# Reading an antibody interface, mutation by mutation

The target is a DUF3037 domain-containing protein from Spirosoma, and the binder is an antibody Fv. The surface it covers has two characters. The heavy chain lies mostly over a greasy, partly aromatic patch: target F20, I45, W67, F70, I75 and L123, with the acidic D46 among them. The light chain works along a more polar stretch: target S22, Q23, K43 and Q47.

Nothing here was measured in a laboratory: the structures are computed, and each effect is called from a structure prediction model's own confidence in the interface. Residues are numbered sequentially along each chain, not by an antibody scheme.

Target sequence: MSSNYAGIQHILDDLDKNSFISQYDVLKYEHTTVKFQLRLQIKFIDQSVLFTNEYIGSTIRKYAFHWQQFDNQSIIRWDNAPHFPKLSSFPHHKHDYRQALEIVTDSVDISLVEVLTYIHNQLTNL

Starting design, the first working design: VH: QVQLVESGGGVVQPGRSLRLSCAASGFTFSNYIMHWVRQTTGKGLEWVAIIGVDGFIKYYADSVKGRLTISRDNSKNTLYLQMNSLRVEDTALYYCARMVIYEEIGGVGWDIWGQGTMVTVSS VL: DIQMTQSPSTLSASVGDRVTITCRASQSIKSKLAWYQQKPGKAPNLLIYKASNLQSGVPSRFSGSGSGTEFTLTISSLQPDDFATYYCQQQYNLYTFGQGTRVEIK

Structure prediction before any mutation:
């Protein structure tokens, strides 16, 4: 099993080098023998903000990645809270707020890097 | 040639509305984050609003929030600024500007600006 | 809000002079700064991005330096085409322009 928290220093270095990130703050970081937790606030060059919360215990990974406008208007949320058992990707899902009504769809077990790549592509319309 | 051309300015009374347009040509408009900026002799340059490439992400300066609305129609290569409940303080020359992202080195710059369209709000 | 203060507000200089314009941020903006030139009746024109990088097509007599709170635009040998107003712009938290520096012919 590859561990994302084994590269915590690389995560911060990658944020520092990312030309699409204007600033970030580490809101919480804990790394013990039994858990890893990381909470970030990341602001992008378009002034949108990503709030991250990742928890890795011995048997489970929990996450929420919440992308929003500066005025707190939600854009997309990725999380794996077990609220949508009928999705084929359960417990993983994506909330899309960009339409008139919120849409909840399937999502992968998504990493911070994959979320950042998604947002990058949204900023450049590649 | 890469070009931005603003239009729709004019003289209006306080409380009225105007819609500004910015026509883009010579580049793929839908690939670029766009801005509105205004300029007065007294306050100089003031950022007004930003819009993402697909038109969803929008931010506004506090001074215009709730009154001005940025939008875009990528099929028409046109950026808009809907200006409602106009105040004397909104009197300015309004520019649209293209933002470029320097991926290799990092950072951003507003590399193409239009000529501006004048909005005068007076009783 | 991040305030940007330029100095001087007005500068009289002769062709061939070395011109230095400073821009001070009210808090650190790292290197998230651009410089623009504006001639009367024209839109601003991008000179420098990320504090020190020259935009394509800008003459090499222009240079930018600084990080954190203190930034400098330098024109090594002023040319007739350089009489204009210069603005710095922070891009760290939203966007704020300095009040401008007008470079006039002596």
């Amino acid at each position: 099993m590859s561990s994302n928290y084994a590269g915590i220093q690389h995560i911060l270095d990658d944020l520092d080098k990312n030309s699409f990130i204007s600033q970030y703050d580490v809101l919480k970081y804990e790394h013990t023998t039994v858990k890893f937790q990381l909470r970030l606030q990341i602001k992008f060059i378009d002034q949108s903000v990503l709030f991250t919360n990742e928890y890795i215990g011995s048997t489970i990974r929990k996450y929420a990645f919440h992308w929003q406008q500066f005025d707190n208007q939600s854009i997309i949320r990725w999380d794996n809270a077990p609220h949508f058992p009928k999705l084929s990707s359960f417990p993983h899902h994506k909330h899309d707020y960009r339409q008139a009504l919120e849409i909840v769809t399937d999502s992968v077990d998504i990493s911070l890097v994959e979320v950042l790549t998604y947002i990058h592509n949204q900023l450049t319309n590649l | 040639q890469v070009q931005l051309v603003e239009s729709g300015g004019g003289v209006v009374q306080p409380g009225r509305s105007l819609r500004l347009s910015c026509a883009a040509s010579g580049f793929t408009f839908s690939n670029y984050i766009m801005h509105w900026v205004r300029q007065t002799t007294g306050k100089g340059l003031e950022w007004v609003a930003i819009i993402g490439v697909d038109g969803f992400i929008k931010y506004y300066a506090d001074s215009v929030k709730g009154r001005l609305t940025i939008s875009r129609d990528n099929s028409k290569n046109t950026l808009y600024l809907q200006m409602n409940s106009l105040r004397v303080e909104d009197t300015a020359l309004y520019y649209c500007a293209r933002m470029v992202i320097y991926e290799e080195i990092g950072g951003v710059g507003w590399d193409i600006w239009g000529q501006g369209t004048m909005v005068t709000v007076s009783s | 809000d991040i305030q940007m203060t330029q100095s001087p507000s007005t500068l009289s200089a002769s062709v061939g002079d070395r011109v230095t314009i400073t821009c001070r941020a009210s808090q650190s903006i790292k290197s998230k700064l651009a410089w623009y030139q504006q001639k009367p009746g024209k839109a601003p024109n991008l000179l420098i991005y990320k504090a020190s990088n020259l935009q394509s097509g800008v003459p090499s007599r222009f240079s930018g330096s600084g990080s954190g709170t203190e930034f400098t635009l330098t024109i090594s040998s002023l040319q007739p085409d350089d009489f204009a107003t210069y603005y710095c712009q922070q891009q760290y938290n939203l966007y704020t322009f300095g009040q401008g520096t007008r470079v006039e012919i002596k």

## Heavy-chain D54N with light-chain L94R

Will D54N and L94R together let the binder engage the target more strongly? Heavy-chain D54, in CDR-H2, only grazes target Q122. Light-chain L94, in CDR-L3, packs against target Q47 and hydrogen-bonds to it through its own backbone.

No, less strongly, by prediction, and the working design stays. The variant has no reliably modelled pose, so its new contacts can't be read. One possible reason is that a long, charged arginine is hard to fit where leucine sat, but the pair can't be separated.

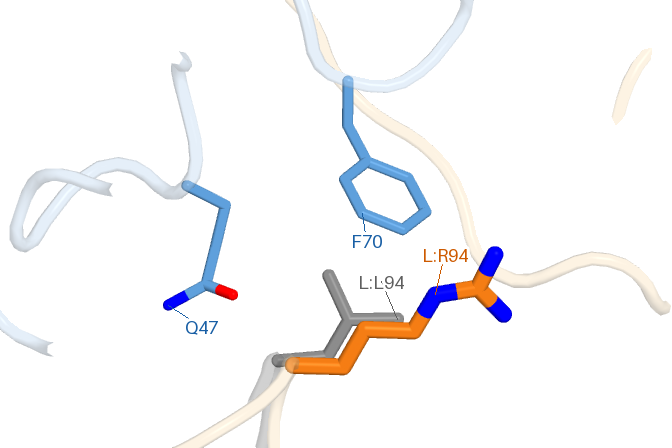
Light-chain L94R near target Q47 and F70, with the old side chain in gray, the new one in orange and the target's residues in blue. These views use one predicted model apiece and draw its polar contacts as dashes; the description keeps to bonds found in a majority of the models.

## Heavy-chain I50V with I57G

Would the I50V and I57G variant bind the target better or worse than the working design? Both residues sit in CDR-H2. Heavy-chain I50 packs on target D46, while I57 packs on D46, W67 and I75.

Far worse, the model predicts, so neither mutation is kept. Again no dependable pose emerges. Glycine has no side chain to fill the space beside W67 and I75, which probably hurts, though I50V may contribute.

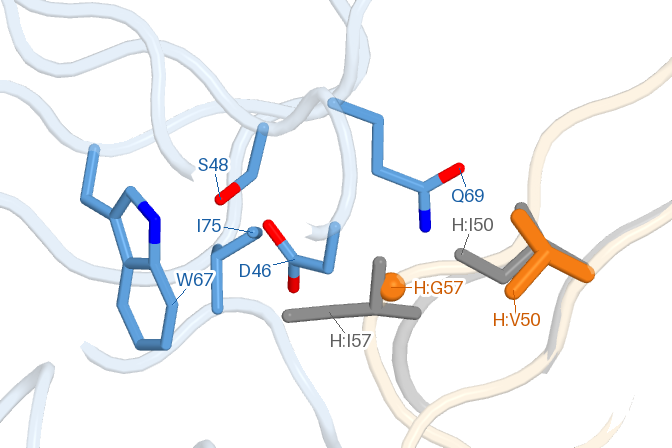
Heavy-chain I57G and I50V, laid onto the earlier design's pose, near target D46, S48, W67, Q69 and I75.

## Light-chain Y92T

Would the Y92T variant be a stronger or a weaker candidate for binding the target? Light-chain Y92, in CDR-L3, packs on target Q23 and hydrogen-bonds to it.

Neither; the two are predicted to be about equal, and the working design keeps Y92. Threonine still packs on Q23, and its backbone now hydrogen-bonds to target S22. That new bond may offset the one lost to Q23.

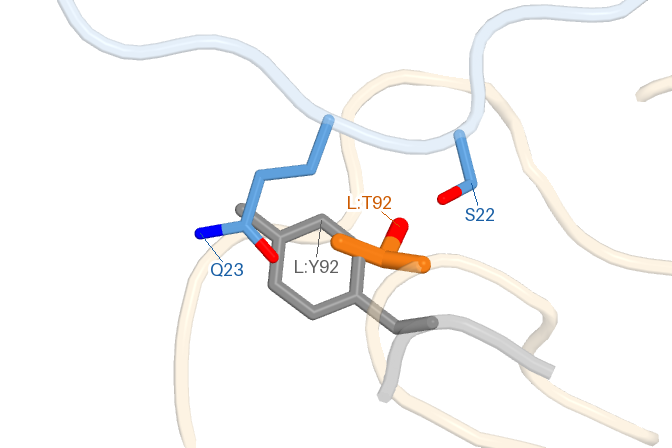
Light-chain Y92T beside target S22 and Q23.

## Light-chain N93R

I wonder how N93R affects the way the binder recognises the target. Light-chain N93, also in CDR-L3, hydrogen-bonds to target K43.

Recognition suffers badly in the prediction, and N93 stays. The model offers no trustworthy pose for the arginine. Charge is the likely culprit: arginine and lysine are both positive and repel each other, whereas asparagine is neutral and polar.

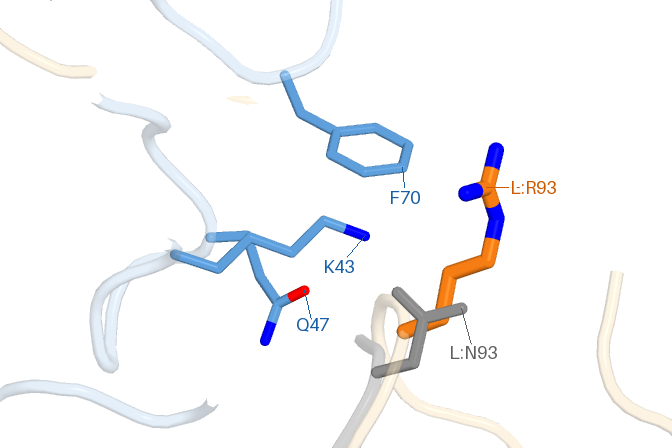
Light-chain N93R near target K43, Q47 and F70.

## Heavy-chain Y59H with light-chain Y92T

Is the pair Y59H and Y92T deleterious to binding of the target? Heavy-chain Y59, in CDR-H2, packs on target F70. Light-chain Y92 still packs on and hydrogen-bonds to target Q23.

No; it is predicted to be advantageous, and both mutations enter the working design. H59 still packs on F70, and T92 again pairs its backbone with S22 while packing on Q23. Since Y92T alone was about neutral, the gain probably depends on H59, a smaller ring that remains aromatic against F70.

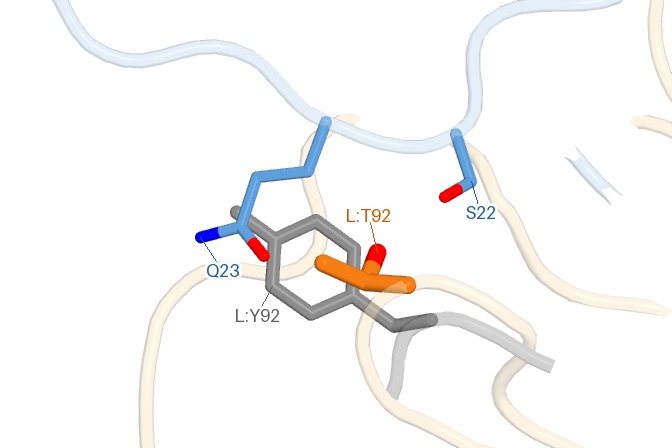
Light-chain Y92T beside target S22 and Q23.

## Light-chain L94G

Quick question: does L94G make the binder bind the target better? Light-chain L94 packs on target Q47 and also holds it with a backbone hydrogen bond.

Yes, predicted binding goes up, and G94 is carried forward. The backbone bond to Q47 survives without the side chain. Elsewhere, heavy-chain I57 now packs on target S48 and H59 on Q47. Leucine's greasy side chain was perhaps of little use against polar Q47.

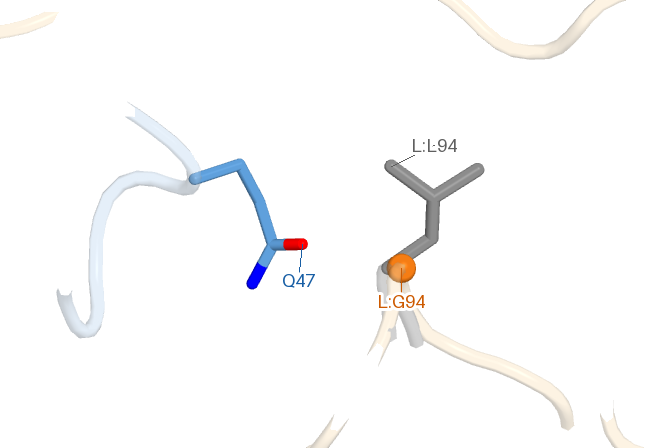
Light-chain L94G beside target Q47.

## Heavy-chain I50V and I57L with light-chain T92D

Will I50V, I57L and T92D let the binder engage the target more strongly? Heavy-chain I50 packs on target D46, and I57 on D46, S48, W67 and I75. Light-chain T92 packs on Q23 and bonds to S22 through its backbone.

No, far less strongly, according to the model, and all three are dropped. No pose is predicted with confidence. I57L keeps the size and greasiness but changes the shape, so a tight fit at position 57 may matter; the trial can't say which mutation does the harm.

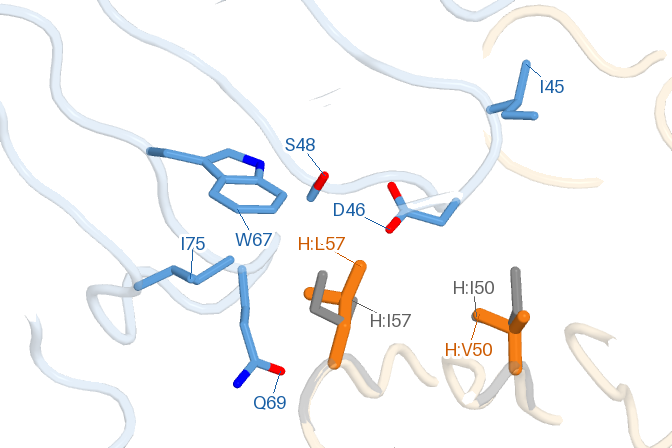
Heavy-chain I57L and I50V, laid onto the earlier design's pose, near target I45, D46, S48, W67, Q69 and I75.

## Heavy-chain I57H with light-chain Q91T

Would the I57H and Q91T variant bind the target better or worse than the working design? Heavy-chain I57 has the four contacts just described. Light-chain Q91, in CDR-L3, makes only slight contact with target S22 and Q47.

Worse, by prediction, so I57 and Q91 remain. H57 keeps W67 and I75 but loses D46 and S48, and the backbone bond from neighbouring heavy-chain K58 to target Q69 disappears. Heavy-chain E103 gains a hydrogen bond to target H120, which evidently doesn't compensate. T91 touches as lightly as before. Histidine is more polar than isoleucine, which may suit this greasy patch less well.

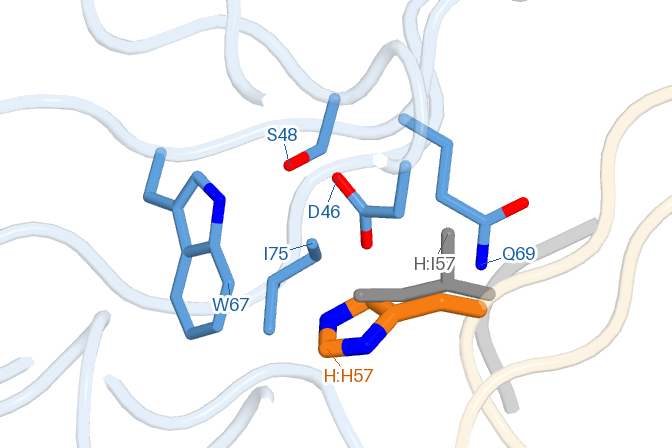
Heavy-chain I57H near target D46, S48, W67, Q69 and I75.

## Heavy-chain E103L with light-chain N93R

Would the E103L and N93R variant be a stronger or a weaker candidate for binding the target? Heavy-chain E103, in CDR-H3, packs on target F20 and makes a backbone hydrogen bond to S19. Light-chain N93 hydrogen-bonds to K43.

Much weaker, it seems from the prediction, and neither mutation is kept. The pose is too uncertain to read. N93R was just as harmful alone, plausibly through repulsion from K43, so this trial says little about E103L.

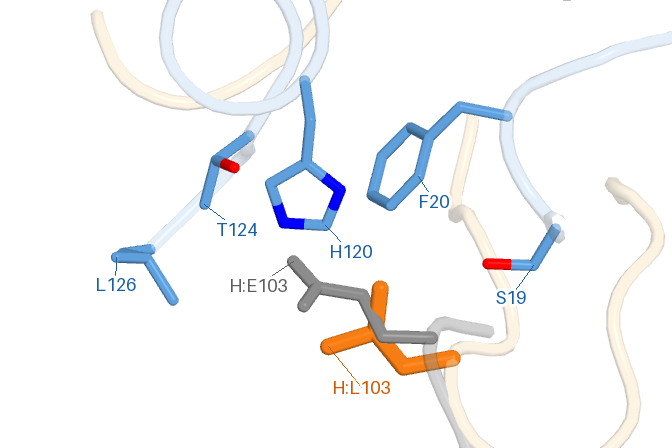
Heavy-chain E103L near target S19, F20, H120, T124 and L126.

## Heavy-chain I33Y with light-chain T92L

What do I33Y and T92L do to the way the binder recognises the target? Heavy-chain I33, in CDR-H1, lightly touches target D46 and L123. Light-chain T92 packs on Q23, with its backbone bonded to S22.

Recognition suffers in the model, and both residues revert. Yet Y33 gains a hydrogen bond to D46 and packs on D46 and L123, L92 keeps the old contacts and adds packing on S22, and heavy-chain N31 bonds to target N125. Against that, heavy-chain I57 stops packing on D46 and S48. The contacts don't clearly explain the result.

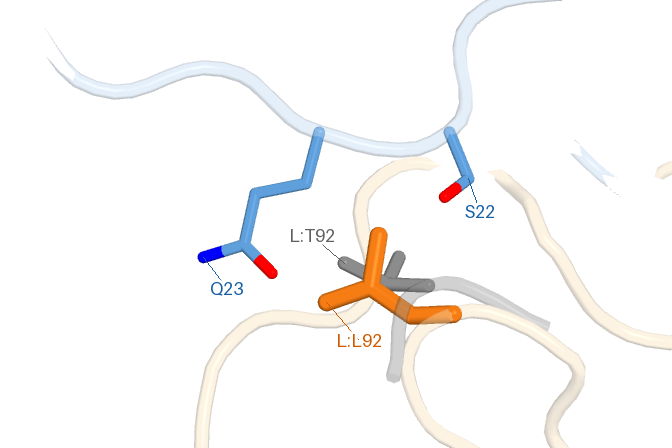
Light-chain T92L beside target S22 and Q23.

## Heavy-chain G107H with light-chain T92Q

Is the pair G107H and T92Q deleterious to binding of the target? Heavy-chain G107, in CDR-H3, just reaches target S19. Light-chain T92 has the S22 and Q23 contacts already described.

Yes, strongly deleterious by prediction, and the working design is unchanged. No pose can be relied on. Both replacements are bulkier than the originals, so crowding is possible, but neither can be singled out.

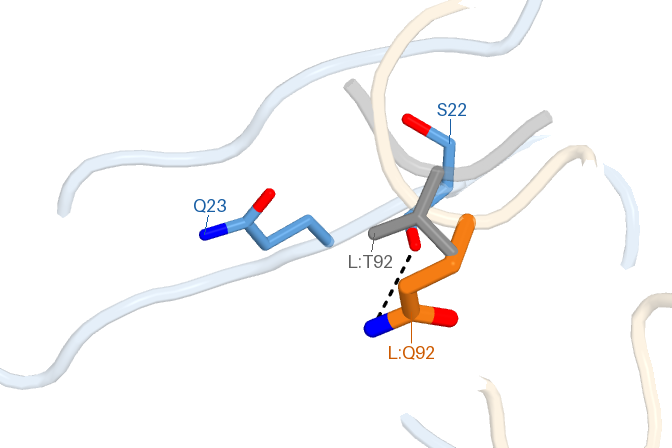
Light-chain T92Q beside target S22 and Q23.

## Heavy-chain F56Y with light-chain K32Y

Quick question: do F56Y and K32Y make the binder bind the target better? Heavy-chain F56, in CDR-H2, packs on target I75 and R98, with a backbone bond to Q69. Light-chain K32, in CDR-L1, packs on S22, and its side chain hydrogen-bonds to the backbone of I21.

No, it is predicted to bind worse, and both are set aside. Y56 keeps its packing but loses the backbone bond to Q69. Y32 retains K32's contacts, while light-chain T92 no longer packs on Q23. The lost Q69 bond may contribute, but the pair leaves the cause open.

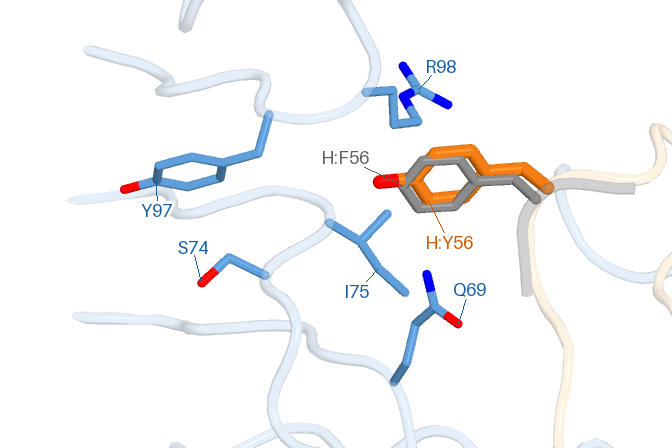
Heavy-chain F56Y near target Q69, S74, I75, Y97 and R98.

## Heavy-chain F56Y, V100T and W110F

Will F56Y, V100T and W110F let the binder engage the target more strongly? Heavy-chain F56 has the contacts above. V100 and W110, both in CDR-H3, have no steady contact with the target.

Yes, more strongly, the model predicts, and all three join the working design. This time Y56 keeps both its packing and the backbone bond to Q69. T100 and F110 still don't touch the target, but heavy-chain I33 now packs on target I45. T92 loses its packing on Q23 here too, so that loss need not be costly. Tyrosine keeps phenylalanine's aromatic ring, which may be why position 56 tolerates it; the gain itself can't be assigned.

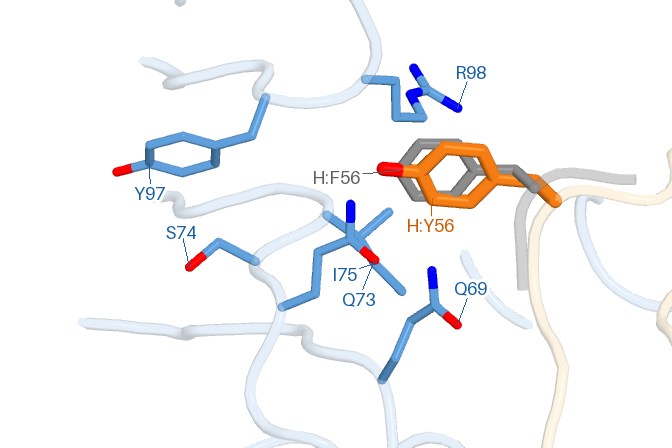
Heavy-chain F56Y near target Q69, Q73, S74, I75, Y97 and R98.

## Heavy-chain N31R with I101V

Would the N31R and I101V variant bind the target better or worse than the working design? Heavy-chain N31, in CDR-H1, lightly touches target T124 and N125. I101, in CDR-H3, packs on F20 and I45.

Better, by prediction, and both mutations are carried forward. R31 still makes only light contact, now with T124 and L126. V101 keeps F20 and exchanges I45 for S19, and the backbones of heavy-chain Y102 and E103 both hydrogen-bond to S19. The smaller valine may let this loop sit closer, though N31R could also play a part.

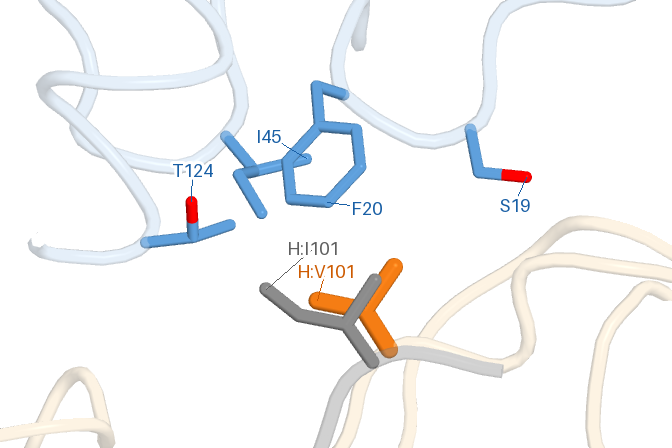
Heavy-chain I101V near target S19, F20, I45 and T124.

## Heavy-chain I57L with V101Y

Would the I57L and V101Y variant be a stronger or a weaker candidate for binding the target? Heavy-chain I57 now packs on target D46, S48, W67, Q69 and I75, and V101 on S19 and F20.

Much weaker, it seems from the prediction, and the working design stands. L57 loses S48 and W67; Y101 keeps F20 but trades S19 for T124. The backbone bonds from K58 to Q69, and from Y102 and E103 to S19, all vanish. Tyrosine's bulk may push the CDR-H3 loop away, but I57L is an equally open suspect.

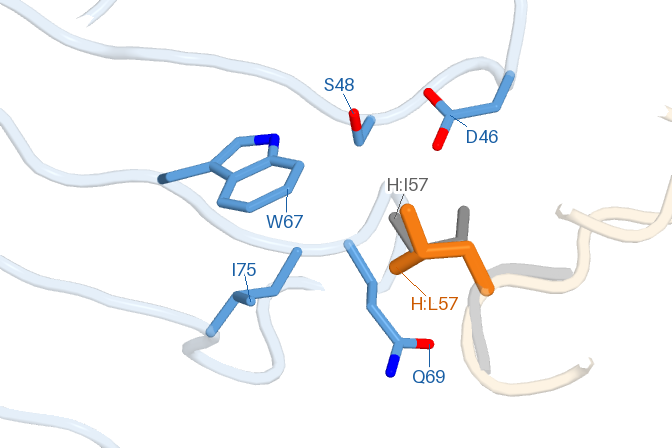
Heavy-chain I57L near target D46, S48, W67, Q69 and I75.

## The final design

The best design carries heavy-chain N31R, F56Y, Y59H, V100T, I101V and W110F, and light-chain Y92T and L94G. It is predicted to be a far better binder than the start, with a confidently modelled interface. That interface also includes a salt bridge from light-chain K30 to target D16.

Final design: VH: QVQLVESGGGVVQPGRSLRLSCAASGFTFSRYIMHWVRQTTGKGLEWVAIIGVDGYIKHYADSVKGRLTISRDNSKNTLYLQMNSLRVEDTALYYCARMTVYEEIGGVGFDIWGQGTMVTVSS VL: DIQMTQSPSTLSASVGDRVTITCRASQSIKSKLAWYQQKPGKAPNLLIYKASNLQSGVPSRFSGSGSGTEFTLTISSLQPDDFATYYCQQQTNGYTFGQGTRVEIK

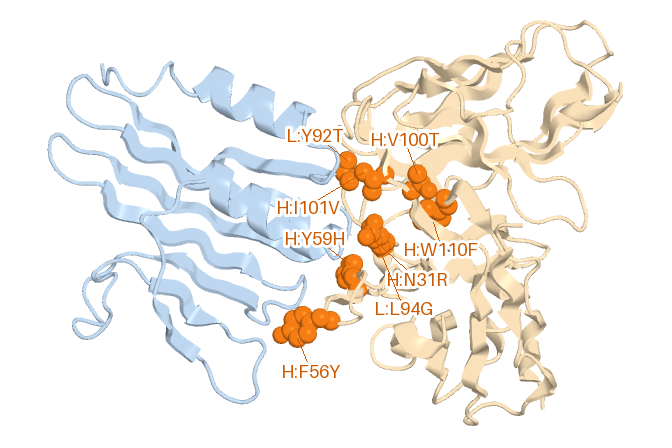
The whole final complex, with the target in pale blue, the binder in pale orange and the side chains that differ from the start as orange spheres.

## What this target wants from a binder

The predictions favor a greasy, well-fitted heavy chain. Position 57 is central: isoleucine suits the patch around W67 and I75, and every variant with glycine, leucine or histidine there fares worse, though always alongside another mutation. Valine at position 50 was tried only with changes at 57, so it remains unresolved. An aromatic side chain at 56 suits I75 and R98, and histidine at 59 works against F70. At 101, a small greasy valine looks preferable to tyrosine, with the backbone bonds to S19 worth preserving.

The light chain wants modest, polar contacts. Keep a neutral asparagine at 93, facing K43; arginine there is the clearest thing to avoid, since it fails even alone. Glycine at 94 is enough, because the backbone holds Q47. Threonine serves at 92, while aspartate, leucine and glutamine appear only in losing combinations. Lysine at 32 is a sensible choice to keep, though its replacement was never tested alone.